The starting design is a 70-residue minibinder whose three helices lie against an AraC/XylS-type helix-turn-helix protein from Mycobacteriales.

Target sequence: MRVVLDAASAPSGLRKAVAFIEAEAARPIRLADIVAASGVGARALQYDFVRHLHTTPTRYLRSVRFERAHRELQAADPQRETVASIAARWGFSSPGRFATQYRSIYGRSPRVTRSGRLWSDRTTAVSAENE

Starting binder sequence: QEEREIMLMLLSMSESGFQELMELLRELIEEAAEEAEDGDEEAAEEARELRELYEQFESYYQYKQENYAQ

A model of the two together, with the target as the first chain:
Amino acid sequence: MRVVLDAASAPSGLRKAVAFIEAEAARPIRLADIVAASGVGARALQYDFVRHLHTTPTRYLRSVRFERAHRELQAADPQRETVASIAARWGFSSPGRFATQYRSIYGRSPRVTRSGRLWSDRTTAVSAENE
Amino acid sequence: QEEREIMLMLLSMSESGFQELMELLRELIEEAAEEAEDGDEEAAEEARELRELYEQFESYYQYKQENYAQ
Repeated sequence: MRVVLDAASAPSGLRKAVAFIEAEAARPIRLADIVAASGVGARALQYDFVRHLHTTPTRYLRSVRFERAHRELQAADPQRETVASIAARWGFSSPGRFATQYRSIYGRSPRVTRSGRLWSDRTTAVSAENE
Repeated sequence: QEEREIMLMLLSMSESGFQELMELLRELIEEAAEEAEDGDEEAAEEARELRELYEQFESYYQYKQENYAQ
């Protein structure tokens, strides 16, 4: 879960970096782009992210991407959208790695989220053992 | 330049604030290292970068204590 930034107490560079990440998460942005948008140096930005958000700029970007992908998986028409296409939209180049990391965060595979199925029930887990 | 900016930020920081910051960094390093054990090469690189940052903050804080304490 992302920490909500208190604009009144947050450094200006941090606010700019967060806004840039939120606006550009679907694009192939890198750390250097985030640093440039912040207007401060890379070390100062890393310090601010750790101190105020308990994360790094790149981990923050990844978390935004997972949240956006998660919302799209929940809303997806399974006949129109694949897990791979949604992952690619949010900058994840490896569908397999996306699925592994997604399951670590949300407790179920992205395929299950797209279909609305739950894998936490022990009885249903047996039927899915070979997926 | 950048070192001076970090030093200035640390000058306003209490000992307990610094220890909290370093604990947060340790947690981030541990998370990245666990992901790296699962084969995530980006996480392995991140763990190395975070360890470097950790060492730099320790070095800056020690310098602060030696030159601005008392």

The binder's first helix rests on target residues Arg43, Ala44 and Tyr47. Leucines of its second helix cover the target's Val50 and His54, while Glu31 and Glu35, further along that helix, pair with target arginines. The third helix runs past Gln46 and Thr56 of the target. All structures and changes in binding described here are computed, and none has been confirmed by experiment. Mutations always refer to the binder.

The first variant, E31K, leaves predicted affinity essentially unchanged. The glutamate forms a salt bridge with the target's Arg59, whereas the lysine merely lies against it. This ion pair appears dispensable, and the starting design is retained.

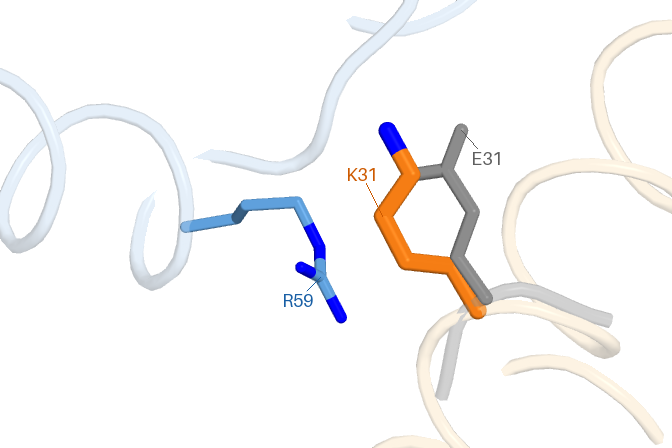
E31K beside target Arg59, with the old side chain in gray, the new one in orange and target residues in blue. Throughout, dashed lines are the polar contacts of just the one model drawn; the text follows the consensus of the predictions, so the two can differ.

With M9D, in the first helix, predicted affinity increases. Methionine makes nonpolar contact with the target's Ala44 and Tyr47. Aspartate stays against Tyr47, hydrogen bonds to it and adds a salt bridge with Arg51, while binder Ile6 also comes to touch the tyrosine. A carboxylate plausibly suits this site because it can engage a hydroxyl and a positive charge together. This variant becomes the best design so far.

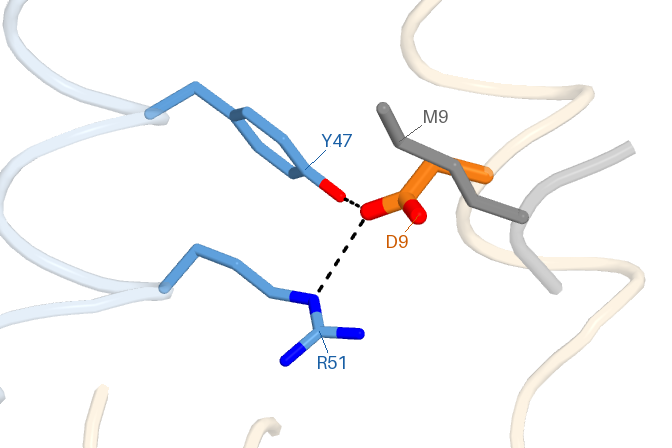
M9D with target Tyr47 and Arg51, the earlier binder superimposed on the new pose.

Q56H, in the third helix, is predicted to be tolerated. Like glutamine, histidine hydrogen bonds to the target's Arg43, and it adds some packing there. Either polar side chain seems to serve, and Gln56 stays.

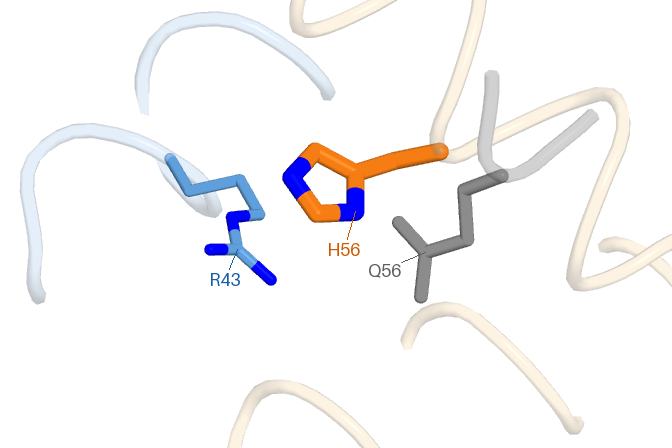
Q56H next to target Arg43.

Predicted affinity is lower for L28Y. The leucine, in the second helix, fits against the target's Val50, Thr55 and Thr56. Tyrosine hydrogen bonds to the backbone of His54 and touches Thr55 and Arg59, but leaves Val50 and Thr56. Binder Glu46 also loses its hydrogen bond to target Thr58. The larger ring probably fits this patch poorly and disturbs its neighbors, so the leucine is kept.

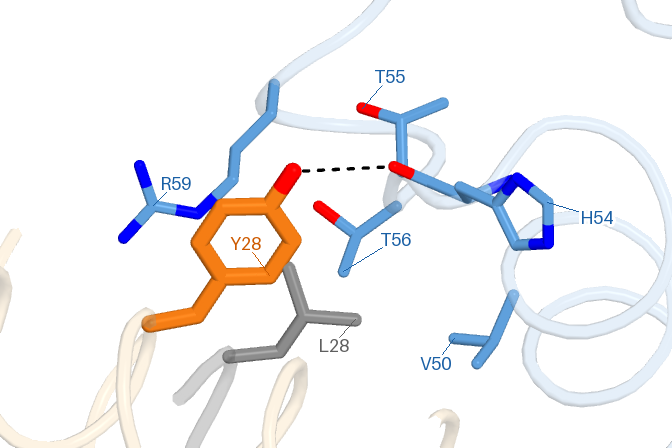
L28Y among target Val50, His54, Thr55, Thr56 and Arg59.

E46Y is predicted to impair binding. In the best design so far, this third-helix glutamate hydrogen bonds to both Thr56 and Thr58 of the target. Tyrosine only rests on Thr58, which suggests that aromatic contact is a poor substitute for the two bonds. The mutation is dropped.

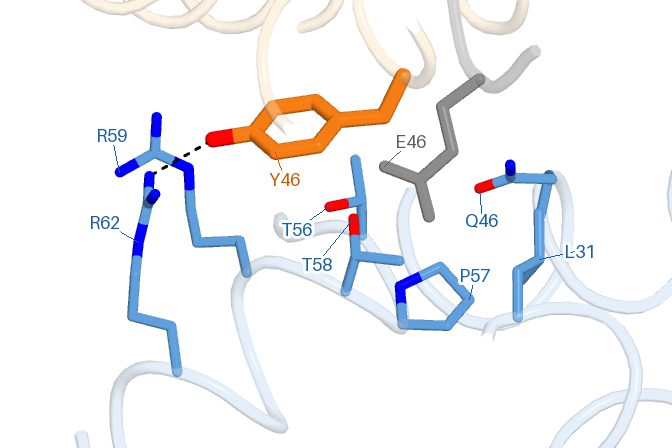
E46Y near target Thr56, Thr58 and Arg59.

When L21V and E46R are made together, predicted affinity decreases. Binder position 21 only grazes the target, whether it holds leucine or valine. Arginine at 46 keeps the hydrogen bond to target Thr58, but loses the one to Thr56 and brings a positive charge close to Arg62. That makes E46R the likelier cause, although the pair cannot be separated here. Neither is kept.

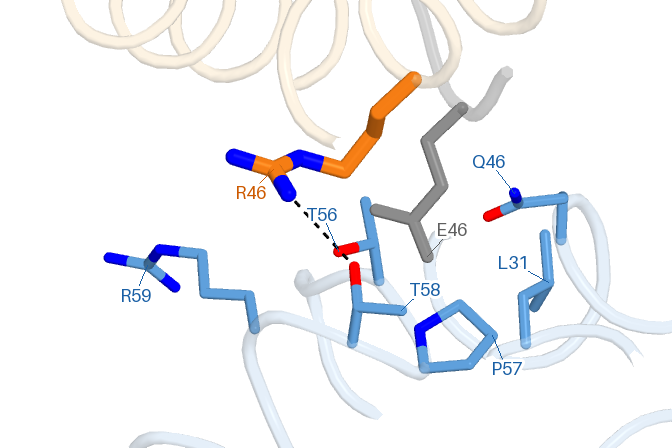
E46R near target Thr56, Thr58 and Arg59.

For D9V, predicted affinity decreases sharply. Valine still touches the target's Tyr47, but can form neither the hydrogen bond to it nor the salt bridge with Arg51. Binder Glu46 loses its bond to Thr58 as well. As with the original methionine, nonpolar contact seems to be worth less here than the aspartate's polar interactions, and Asp9 remains.

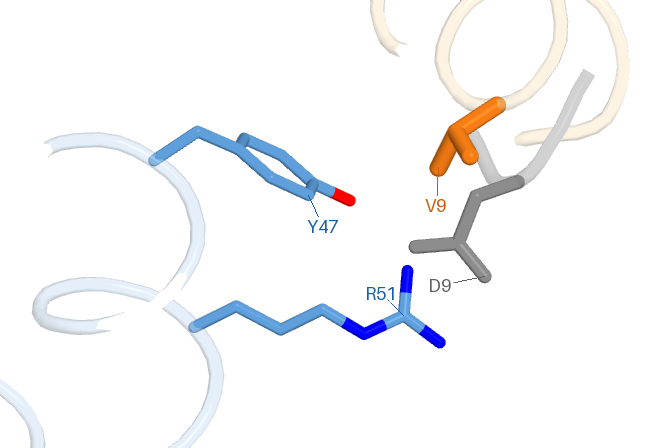
D9V facing target Tyr47 and Arg51.

E35K, in the second helix, is predicted to be damaging. The glutamate forms salt bridges with the target's Arg59 and Arg62. Lysine forfeits both and places its own positive charge beside Arg62. Lost attraction or new repulsion could each explain the result, and the mutation is set aside.

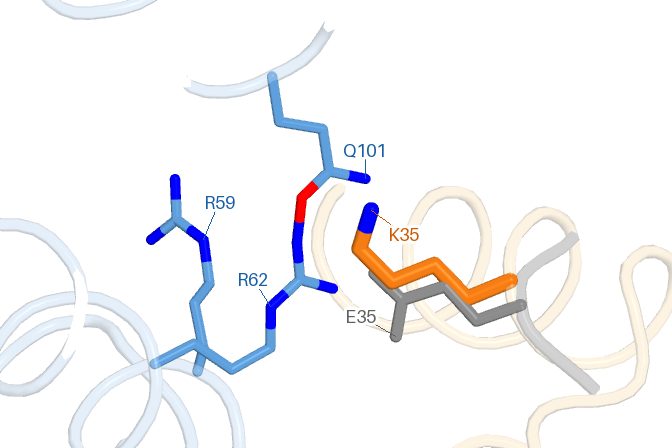
E35K with target Arg59, Arg62 and Gln101.

Predicted affinity holds roughly steady with E3K. Near the binder's N-terminus, Glu3 pairs with the target's Arg43, while the lysine makes no lasting contact. A charge reversal may cost little when the new side chain can stay clear of the target. The best design so far is unchanged.

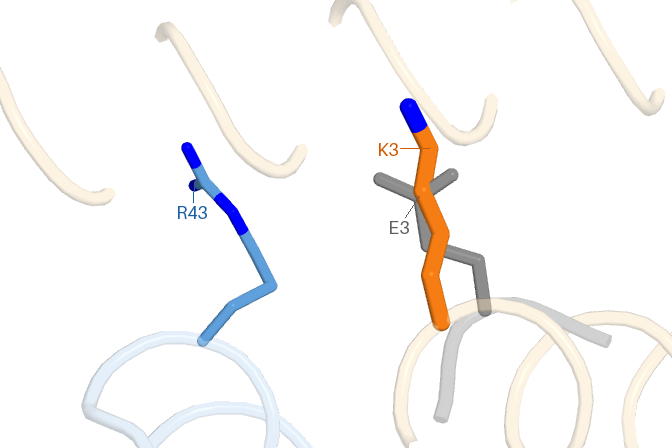
E3K in the vicinity of target Arg43.

D40S is predicted to be tolerated. The aspartate, in the loop between the binder's second and third helices, forms a salt bridge with target Arg62, and serine has no stable contact. This ion pair seems to contribute little, but removing it brings no gain, so Asp40 stays.

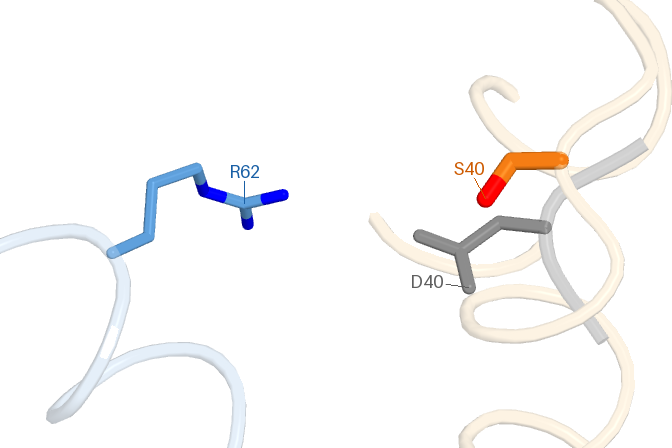
D40S near target Arg62.

E35Q makes little difference to predicted affinity. Glutamine gives up the salt bridges with the target's Arg59 and Arg62 and hydrogen bonds to Gln101 instead. Since a neutral side chain is accepted, the penalty for lysine probably arises more from repulsion than from the missing bridges, though the new hydrogen bond may also compensate. Glu35 is retained.

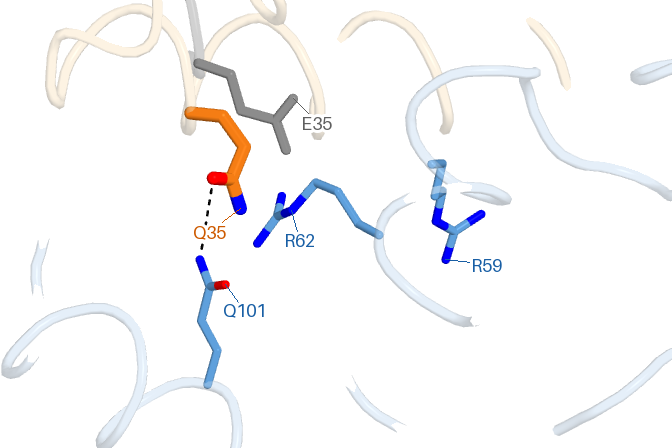
E35Q with target Arg59, Arg62 and Gln101.

The combination of E46H and L53V is predicted to impair binding. Histidine touches both target threonines, Thr56 and Thr58, but hydrogen bonds only to Thr56. Binder Leu53 spans the target's Arg43, Gln46 and Tyr47, whereas the shorter valine reaches only Gln46. Either loss could be responsible, and both mutations are discarded.

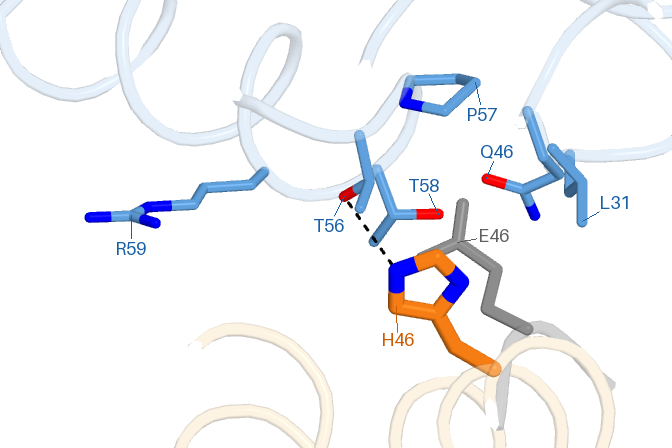
E46H near target Gln46, Thr56 and Thr58.

With E46K, predicted affinity is much lower. The binder adopts a different pose, in which the lysine lies on the target's Tyr47 and the hydrogen bonds to Thr56 and Thr58 are gone. Every replacement tried for Glu46 loses at least one of these bonds, suggesting that the glutamate helps hold the binder in place. It is kept.

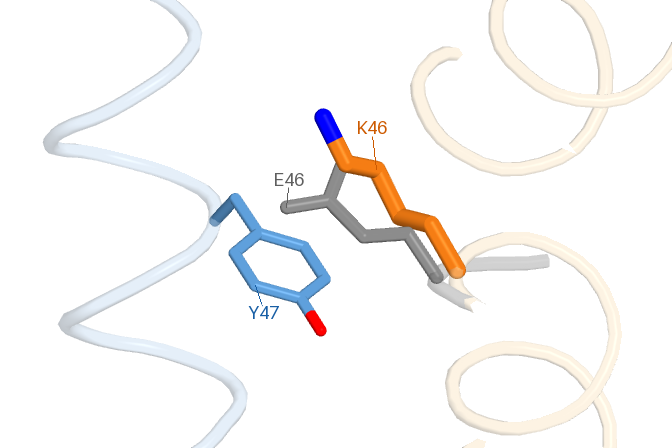
E46K with target Tyr47, the earlier binder superimposed on the new pose.

Predicted affinity decreases with D9N. Asparagine is nearly the same size as aspartate but has no charge. It loses the salt bridge with target Arg51 and the hydrogen bond to Tyr47, which it now only brushes. Polarity alone appears insufficient, so the design keeps its carboxylate.

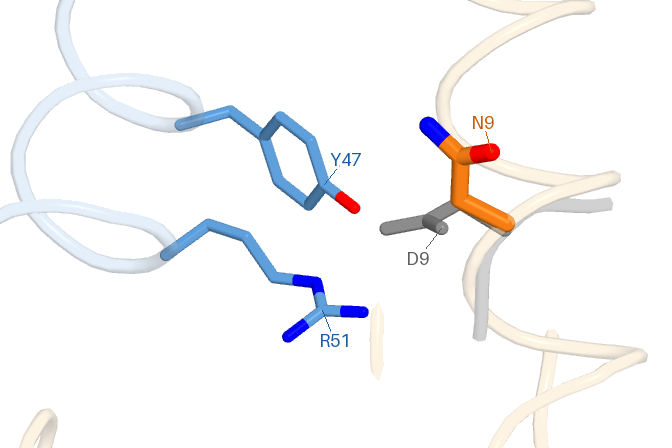
D9N facing target Tyr47 and Arg51.

F57L, in the third helix, is predicted to improve binding. Phenylalanine and leucine both lie against the target's Tyr47, so the contacts do not explain the gain. The smaller side chain may simply fit more easily. F57L joins M9D in the best design so far.

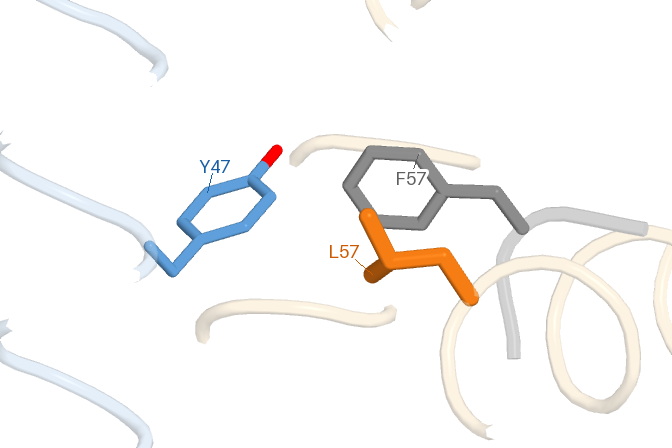
F57L against target Tyr47.

Together, D38E and E42D are predicted to be advantageous. At the end of the binder's second helix, Asp38 reaches the target's Arg97 only through a backbone hydrogen bond, whereas the longer glutamate lies against it and forms a salt bridge. In the third helix, Glu42 has no steady contact, but aspartate nestles against target Arg30 and Leu31, pairing with the arginine and hydrogen bonding to the leucine's backbone. Binder Glu41 and Glu45 also gain contacts with Arg30 and Leu31, respectively, while Glu35 and Glu46 lose salt bridges around target Arg59. The wider interface probably outweighs these losses, though neither mutation can be credited alone. Both are carried forward.

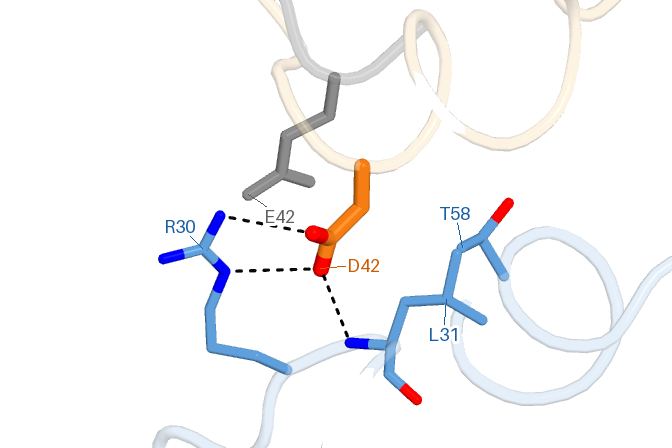
E42D with target Arg30, Leu31 and Thr58.

The best design overall therefore carries M9D, D38E, E42D and F57L. Its predicted affinity is much higher than that of the starting design, and its interface is modelled with confidence.

Final binder sequence: QEEREIMLDLLSMSESGFQELMELLRELIEEAAEEAEEGDEDAAEEARELRELYEQLESYYQYKQENYAQ

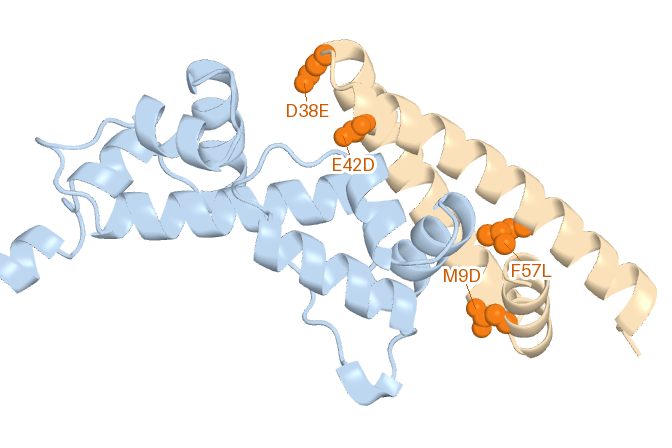
The final complex, with the target in pale blue, the binder in pale orange and the side chains that differ from the start as orange spheres.

Against this arginine-rich surface, the predictions favor well-placed carboxylates alongside aliphatic packing. Two binder positions stand out: aspartate at 9, engaging the target's Tyr47 and Arg51, and glutamate at 46, bonding to Thr56 and Thr58. Leucine is preferred to an aromatic residue at 28, over target Val50, and at 57, beside Tyr47. Leu53 also contacts that tyrosine, although its contribution is not isolated. Glu38 and Asp42 are favored as a pair, extending the interface to the target's Arg97, Arg30 and Leu31.

Not every salt bridge is needed, since those from binder positions 3, 31, 35 and 40 can each be given up at little predicted cost. What the predictions advise against is an uncharged residue at 9, a bulky ring at 28, the loss of glutamate at 46, and a positive charge placed close to the target's Arg62.